Nanobody mutations against a cytochrome b5-like protein

The target, a cytochrome b5-like protein from Protostomia, presents acidic and polar groups interspersed with hydrophobic side chains. A binder must cover the greasy patches while supplying partners for the polar groups it takes out of water.

Target sequence: MPLNEVKVPMKEYSREEVKKHCNQQDCWIIIDRQVYDVTQYLAEHPGGVDVILEYGGRDATAAFLQKGHSADAEEILSSYLIGSLRT

Starting nanobody: QVQLQESGGGLVQPGGSLRLSCAASGDLFRLISMGWYRQAPGHQRELVAVKYRFVYIEYTESVKGRFTISRDNARKMVYLQMNSLKPEDTAVYYCNANLPVGPVGSRDKEDYWGQGTQVTVSS

Backbone model:
């Protein structure tokens, strides 16, 4: 039985809310107005993620776009998407 | 959960152009990538072009410079502009979407496919 269309509501966050999540144990980042909870990624990859932690609680869009990207990086990031930035 | 519908295929002479469209519906919230694959008779389905969420794009070598993938997030559409078509491009073209499965942070993923659209390039 195919589902017709199921739309999962996207959680919206303020920048003030995201700013509170700025530690290795509780780390969110903003890329292109989307909010990612990368806490588990940092816990699983402690040696390779200092750049991500630098942007904990902050907007990393410019830094992300400035760096070279791989398919792996974008795939991994998609796994941690939790919502969008409120206007 | 995700449904994909292609359109824009057809018969065209060598050197011609076609624009394929793919309309997506369903939950694309955590989309990893969308793209196009093709399958000619007697061959395995092969990648043509894929666009990831932000900037990464990959093309198979034989279409570079001739094909362009683009995406309209507002309309949930992905397109393939095919220029300078050759008989070797004759195939059924499939739209693809790749999404994670499972909870946030899982690396498991699944592909979704459209029904395909026929592109035929003949003199």
């Amino acid at each position: 039985m195919p589902l017709n269309e199921v739309k999962v509501p996207m959680k919206e966050y303020s920048r003030e809310e995201v700013k509170k999540h700025c530690n290795q144990q509780d780390c969110w980042i903003i890329i292109d107005r989307q909010v990612y909870d990368v806490t588990q990624y940092l816990a699983e990859h402690p040696g390779g993620v200092d750049v991500i932690l630098e942007y904990g609680g902050r907007d990393a869009t410019a830094a992300f776009l400035q760096k070279g990207h791989s398919a792996d990086a974008e795939e991994i990031l998609s796994s941690y998407l939790i919502g969008s930035l409120r206007t | 959960q995700v449904q994909l519908q292609e359109s824009g295929g057809g018969l065209v002479q060598p050197g011609g152009s076609l624009r394929l469209s793919c309309a997506a519906s369903g939950d694309l919230f955590r989309l990893i990538s969308m793209g196009w694959y093709r399958q000619a008779p007697g061959h395995q389905r092969e990648l043509v072009a894929v666009k990831y969420r932000f900037v990464y794009i990959e093309y198979t070598e034989s279409v570079k410079g001739r094909f362009t993938i683009s995406r309209d997030n507002a309309r949930k559409m992905v397109y393939l502009q095919m220029n300078s078509l050759k008989p070797e491009d004759t195939a059924v073209y499939y739209c693809n979407a790749n999404l994670p499965v499972g909870p946030v942070g899982s690396r498991d993923k699944e592909d979704y496919w459209g029904q395909g659209t026929q592109v035929t390039v003949s003199s």

Structures and binding outcomes here are computational predictions, and none has been measured. Numbering runs sequentially along each chain. Mutations are always in the binder, and each design is compared with the current lead, initially the starting nanobody. Its CDR1 lies against target M10 and L81, CDR2 gathers around target E74, and CDR3 meets target S79 and Y80.

Design 1. G105N and K109R, both in CDR3, make the modelled interaction much weaker. In the lead, G105 hydrogen-bonds backbone to backbone with target S79, and K109 forms a salt bridge with target E75. The variant has no reliable pose. Arginine keeps the charge but changes its geometry, while asparagine restricts the backbone, so either could be responsible.

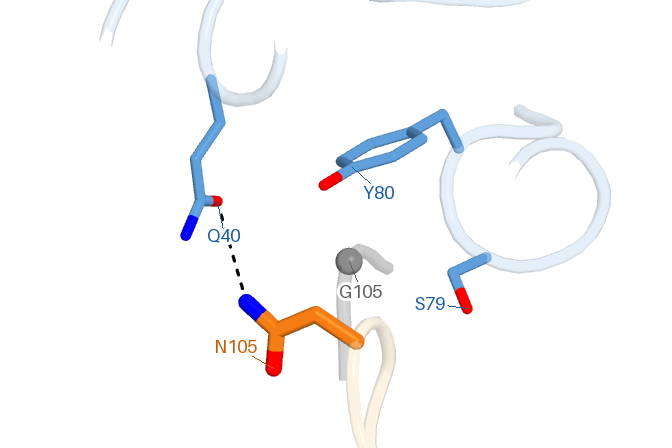
G105N near target Q40, S79 and Y80, with the old side chain gray, the new one orange and target residues blue. Dashes in these pictures mark polar contacts in a single prediction; the discussion ignores those that don't recur across predictions.

Design 2. F29L in CDR1 with G105P in CDR3 leaves the modelled interface about level. F29 covers target M10, L81 and G83, whereas leucine reaches only M10. Proline exchanges glycine's bond to target S79 for packing against Q40 and Y80, and binder S106 gains a backbone-to-backbone bond with S79. Gains and losses may cancel, and neither mutation is kept.

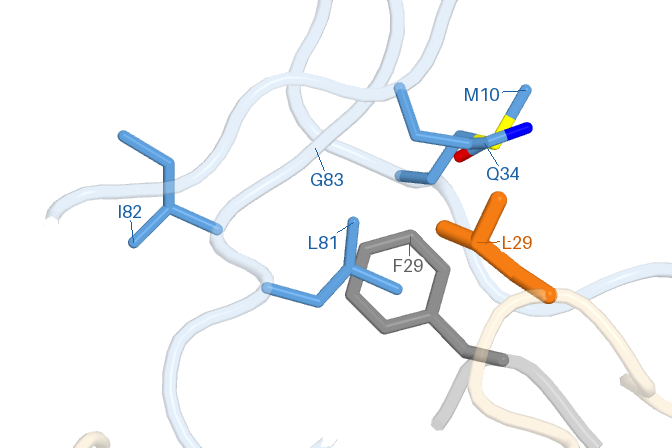
F29L beside target M10, L81 and G83.

Design 3. With Y52R in CDR2 and S106T in CDR3, the modelled interface deteriorates sharply. The lead's Y52 rests on target A71 and E74, and the S106 backbone bonds to target S79. The variant cannot be placed with confidence. Arginine might seem suited to nearby glutamates, but losing the flat ring, or adding threonine's branch, could disturb the fit.

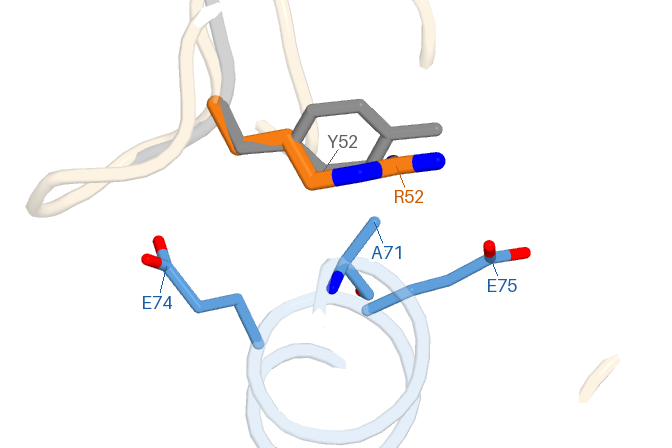
Y52R beside target A71, E74 and E75.

Design 4. Y56R in CDR2 weakens the modelled interaction. Tyrosine lies against target S70 and A71 while its backbone bonds to E74. Arginine yields no dependable pose, suggesting that an aromatic face serves these small residues better than a flexible, charged chain.

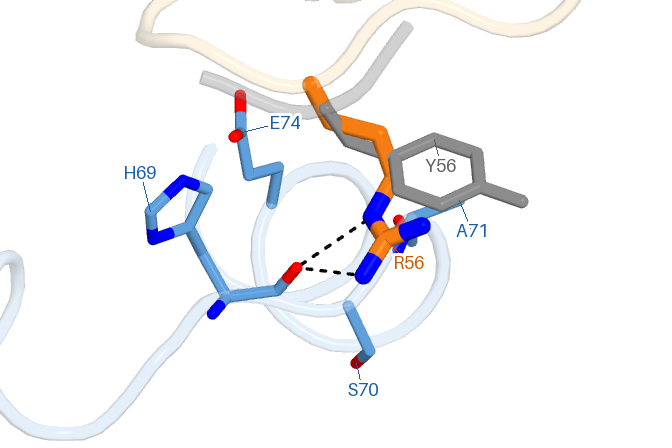
Y56R near target H69, S70, A71 and E74.

Design 5. R107I in CDR3 makes the modelled interface deteriorate. R107 only brushes the target, around Y41, E44, H45 and Y80, yet the variant's placement is uncertain. Such light contacts explain little, though losing a positive charge near E44 may matter.

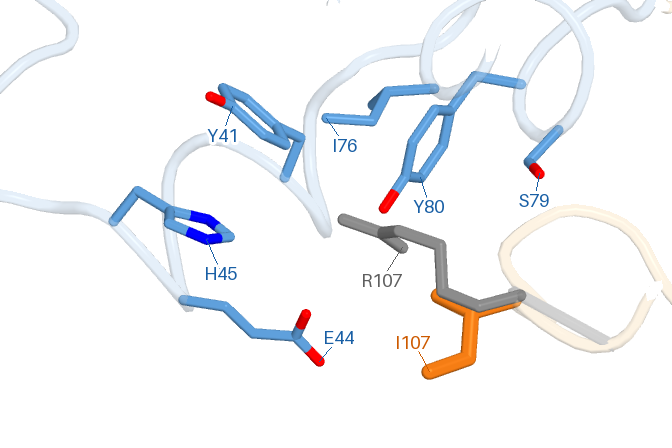
R107I near target Y41, E44, H45 and Y80.

Design 6. F54I in CDR2 strengthens the modelled interaction. Isoleucine keeps phenylalanine's packing on target I31, F64 and E74 and its backbone bond to E74, but gives up D32 and L77. Binder V55 now reaches target L65, so the smaller hydrophobic side chain may let the loop settle better. This becomes the current lead.

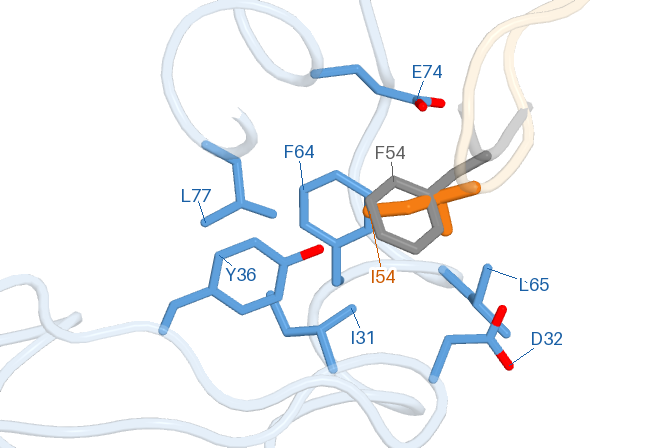
F54I among target I31, F64, E74 and L77.

Design 7. Combining F29W in CDR1 with V55I in CDR2 improves the modelled interface. Where phenylalanine touched target L81, I82 and G83, tryptophan spans V8, P9, M10, L81 and I82 and bonds to the V8 backbone, plausibly through its ring NH. I55 keeps valine's contacts with target L65, H69 and E74, and binder Y52 gains a hydrogen bond to target E75. The contacts point toward tryptophan, although this pairing cannot assign credit. Both mutations enter the lead.

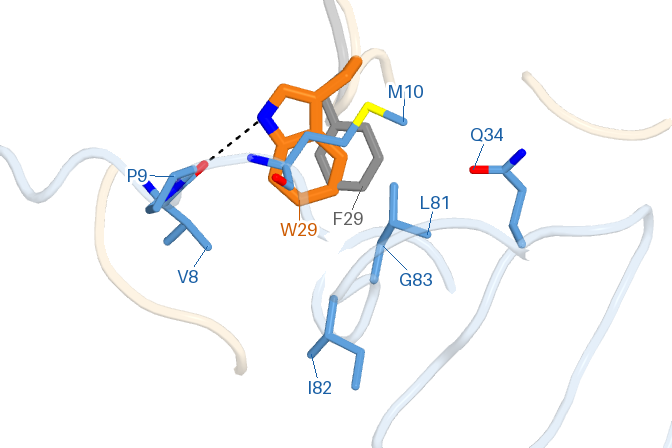
F29W beside target V8, P9, M10, L81 and I82.

Design 8. Under G102Q and G105N in CDR3, the modelled interaction gets weaker. G102 grazed target V8 and G105 bonded to the target S79 backbone, but neither replacement holds a steady contact. The loop may need glycine's conformational freedom at one or both positions.

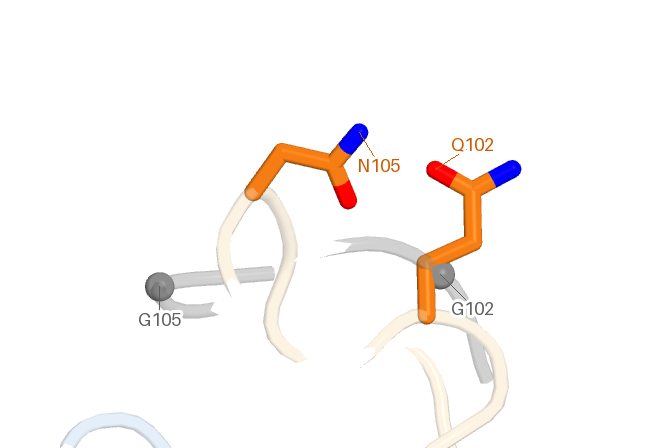
G105N and G102Q, with the old binder laid onto the new pose and no target residue close enough to draw.

Design 9. W29V in CDR1 causes a large deterioration of the modelled interface. Valine touches only target M10, losing tryptophan's packing on V8, P9, L81 and I82 and its bond to the V8 backbone. Binder R30 also loses contact with V8. This single mutation shows that W29 matters to the prediction, probably through both its breadth and its hydrogen-bond donor.

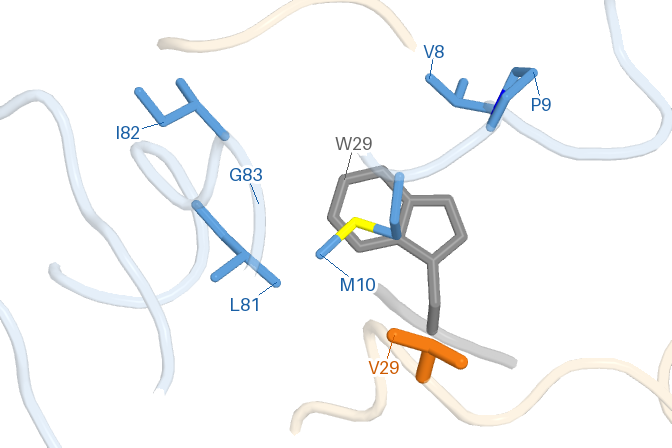
W29V near target V8, P9, M10, L81 and I82.

Design 10. W29L in CDR1 and I55E in CDR2 leave the modelled interaction far weaker. No credible pose emerges. Leucine cannot match tryptophan's spread from target V8 to I82, and glutamate puts a negative charge where I55 packed on target L65 and H69, close to E74. Both could contribute.

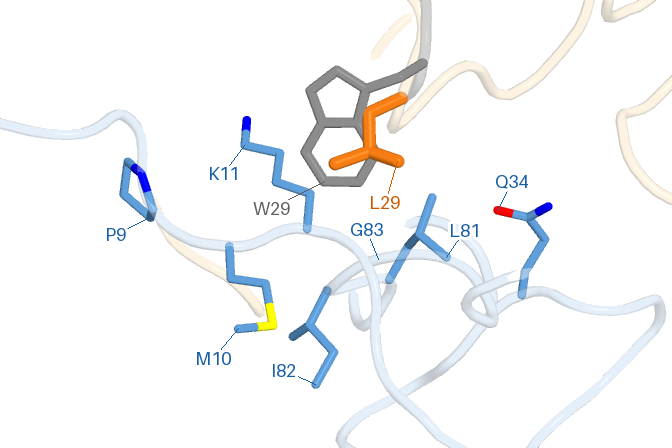
W29L near target P9, M10, L81 and I82.

Design 11. When W29L in CDR1 is paired with I54F in CDR2, the modelled interface deteriorates greatly. Leucine retains target M10 and L81 but loses V8, P9 and I82. Phenylalanine adds target L77 to isoleucine's contacts, while binder Y52 loses its bond to target E75. The direction agrees with designs 6 and 9, though each mutation's share is unknown.

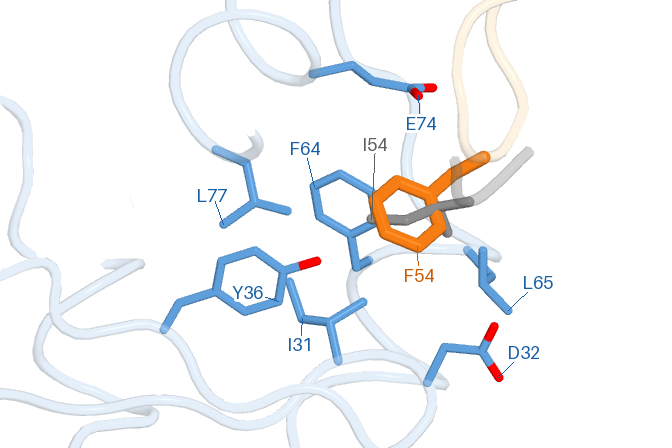
I54F among target I31, F64, E74 and L77.

Design 12. Y56W in CDR2 together with S106Y in CDR3 makes the modelled interaction stronger. Tryptophan keeps target S70, A71 and the backbone bond to E74, trading packing on E74 for H69. Whereas S106 only skimmed target S79, Y106 bonds to it through its backbone and packs on L3. Binder V101 now meets target L3 and N4, and binder G102 bonds to the L3 backbone. CDR3 thus engages the target's N-terminal end, and both mutations are carried forward.

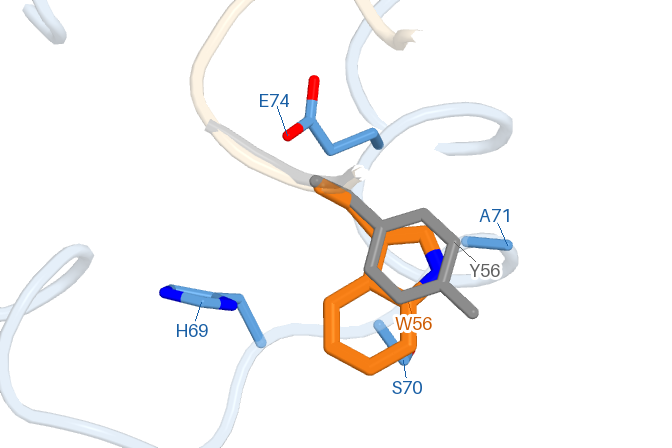
Y56W beside target H69, S70, A71 and E74.

Design 13. R53T and I55V in CDR2 weaken the modelled interaction substantially. Both positions keep their backbone bonds to target E74, and valine still packs on L65. The losses lie elsewhere: binder W29 loses its bond to target V8, R30 its packing on V8, and V101 its packing on L3. Local contacts do not explain this. Earlier leads tolerated V55, which casts suspicion on R53T without isolating it.

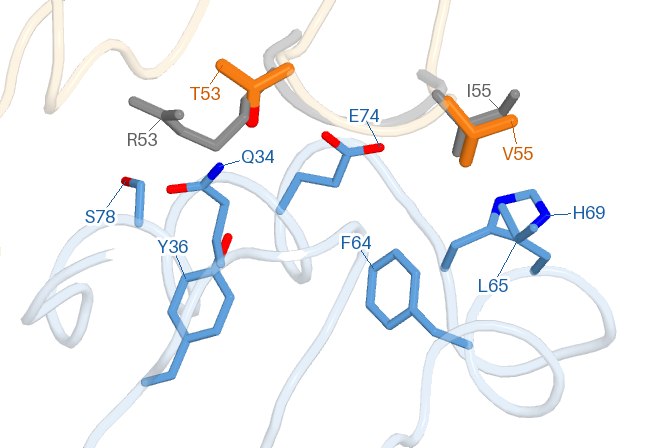
I55V and R53T near target Q34, L65, H69 and E74.

Design 14. S33Y in CDR1 plus I55G in CDR2 brings a steep deterioration in the modelled interface. The variant has no trustworthy pose. S33 had no stable target contact, so tyrosine may crowd the binder's own loops. Glycine removes the packing on target L65 and may loosen the backbone that holds E74.

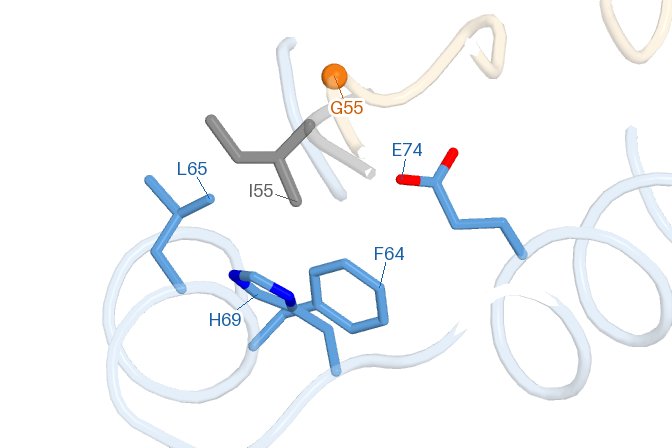
I55G near target F64, L65, H69 and E74, with the variant laid onto the earlier design's pose.

Design 15. W56Y in CDR2 leaves the modelled interaction essentially unchanged. Tyrosine loses target H69 but preserves packing on S70 and A71 and the backbone bond to E74. Either ring appears adequate, implying that S106Y supplied most of the gain in design 12. The lead retains W56.

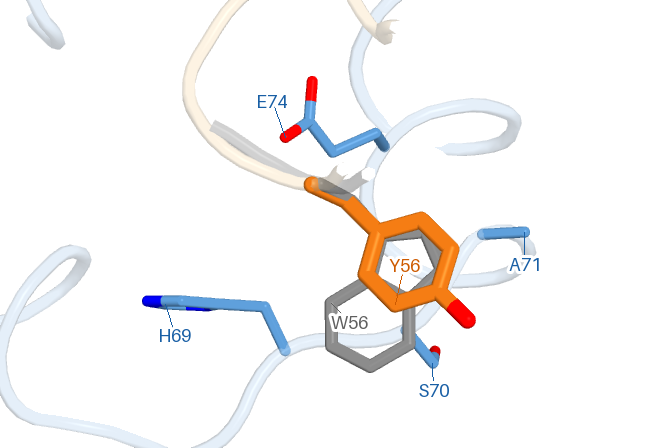
W56Y beside target H69, S70, A71 and E74.

Design 16. With W29L in CDR1 and R53N in CDR2, the modelled interaction is much weaker. Its pose is too uncertain to read. Removing tryptophan from the patch around target V8 and M10 could suffice, so little can be concluded about asparagine replacing R53, whose backbone bonds to target E74.

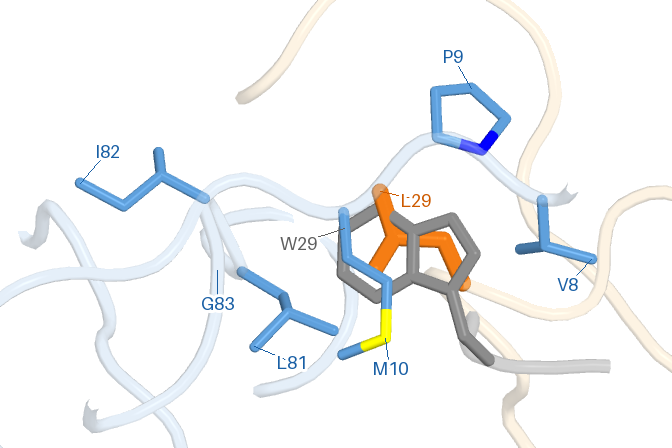
W29L near target V8, P9, M10, L81 and I82.

Design 17. R30Y in CDR1 and R53I in CDR2 make the modelled interface deteriorate severely. In the lead, R30 packs on target V8 and the R53 backbone bonds to target E74, but the variant finds no convincing placement. Removing positive charges against an acidic target may be costly, though the mutations cannot be separated.

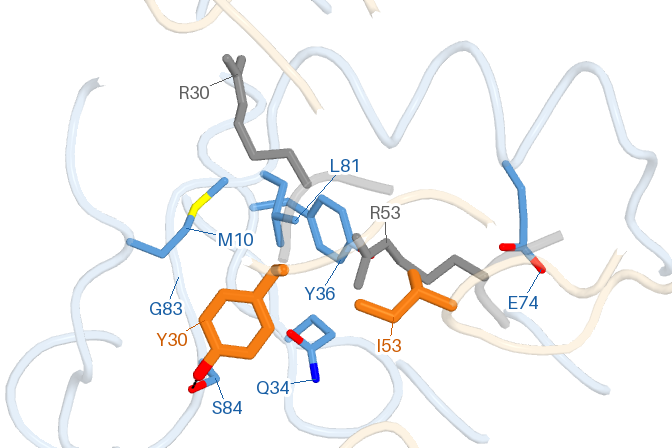
R30Y and R53I near target M10, Q34, E74 and L81.

The best design overall is design 12, carrying F29W, F54I, V55I, Y56W and S106Y. Its modelled interaction is far stronger than the starting nanobody's, and its interface is predicted with confidence.

Final nanobody: QVQLQESGGGLVQPGGSLRLSCAASGDLWRLISMGWYRQAPGHQRELVAVKYRIIWIEYTESVKGRFTISRDNARKMVYLQMNSLKPEDTAVYYCNANLPVGPVGYRDKEDYWGQGTQVTVSS

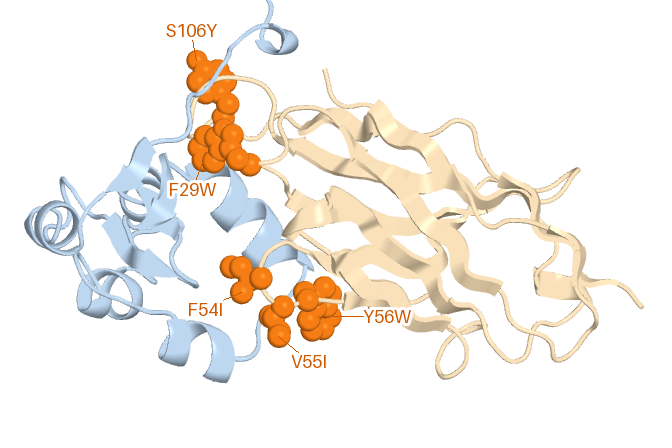
The whole final complex, with the target pale blue, the binder pale orange and side chains that differ from the start as orange spheres.

The predictions favor a CDR2 whose backbone, from positions 53 to 56, hydrogen-bonds to target E74. Around that anchor they favor isoleucine over phenylalanine at 54 against target I31 and F64, a branched hydrophobic residue at 55 against L65, and tyrosine or tryptophan at 56 over S70 and A71. Binder Y52 adds packing and a bond to target E75.

In CDR1, they favor tryptophan at 29, covering target V8, P9, M10, L81 and I82. In CDR3, they favor tyrosine at 106 against target L3, with G102 and G105 making backbone bonds to L3 and S79, and R107 and K109 forming salt bridges with target E44 and E75.

The clearest changes to avoid are shrinking W29 to valine, putting arginine at 56 and replacing R107 with isoleucine. Replacing R53, putting glutamate or glycine at 55, and putting asparagine at 105 also accompany weaker predicted binding, but only in combination with other mutations, so those cautions are less certain.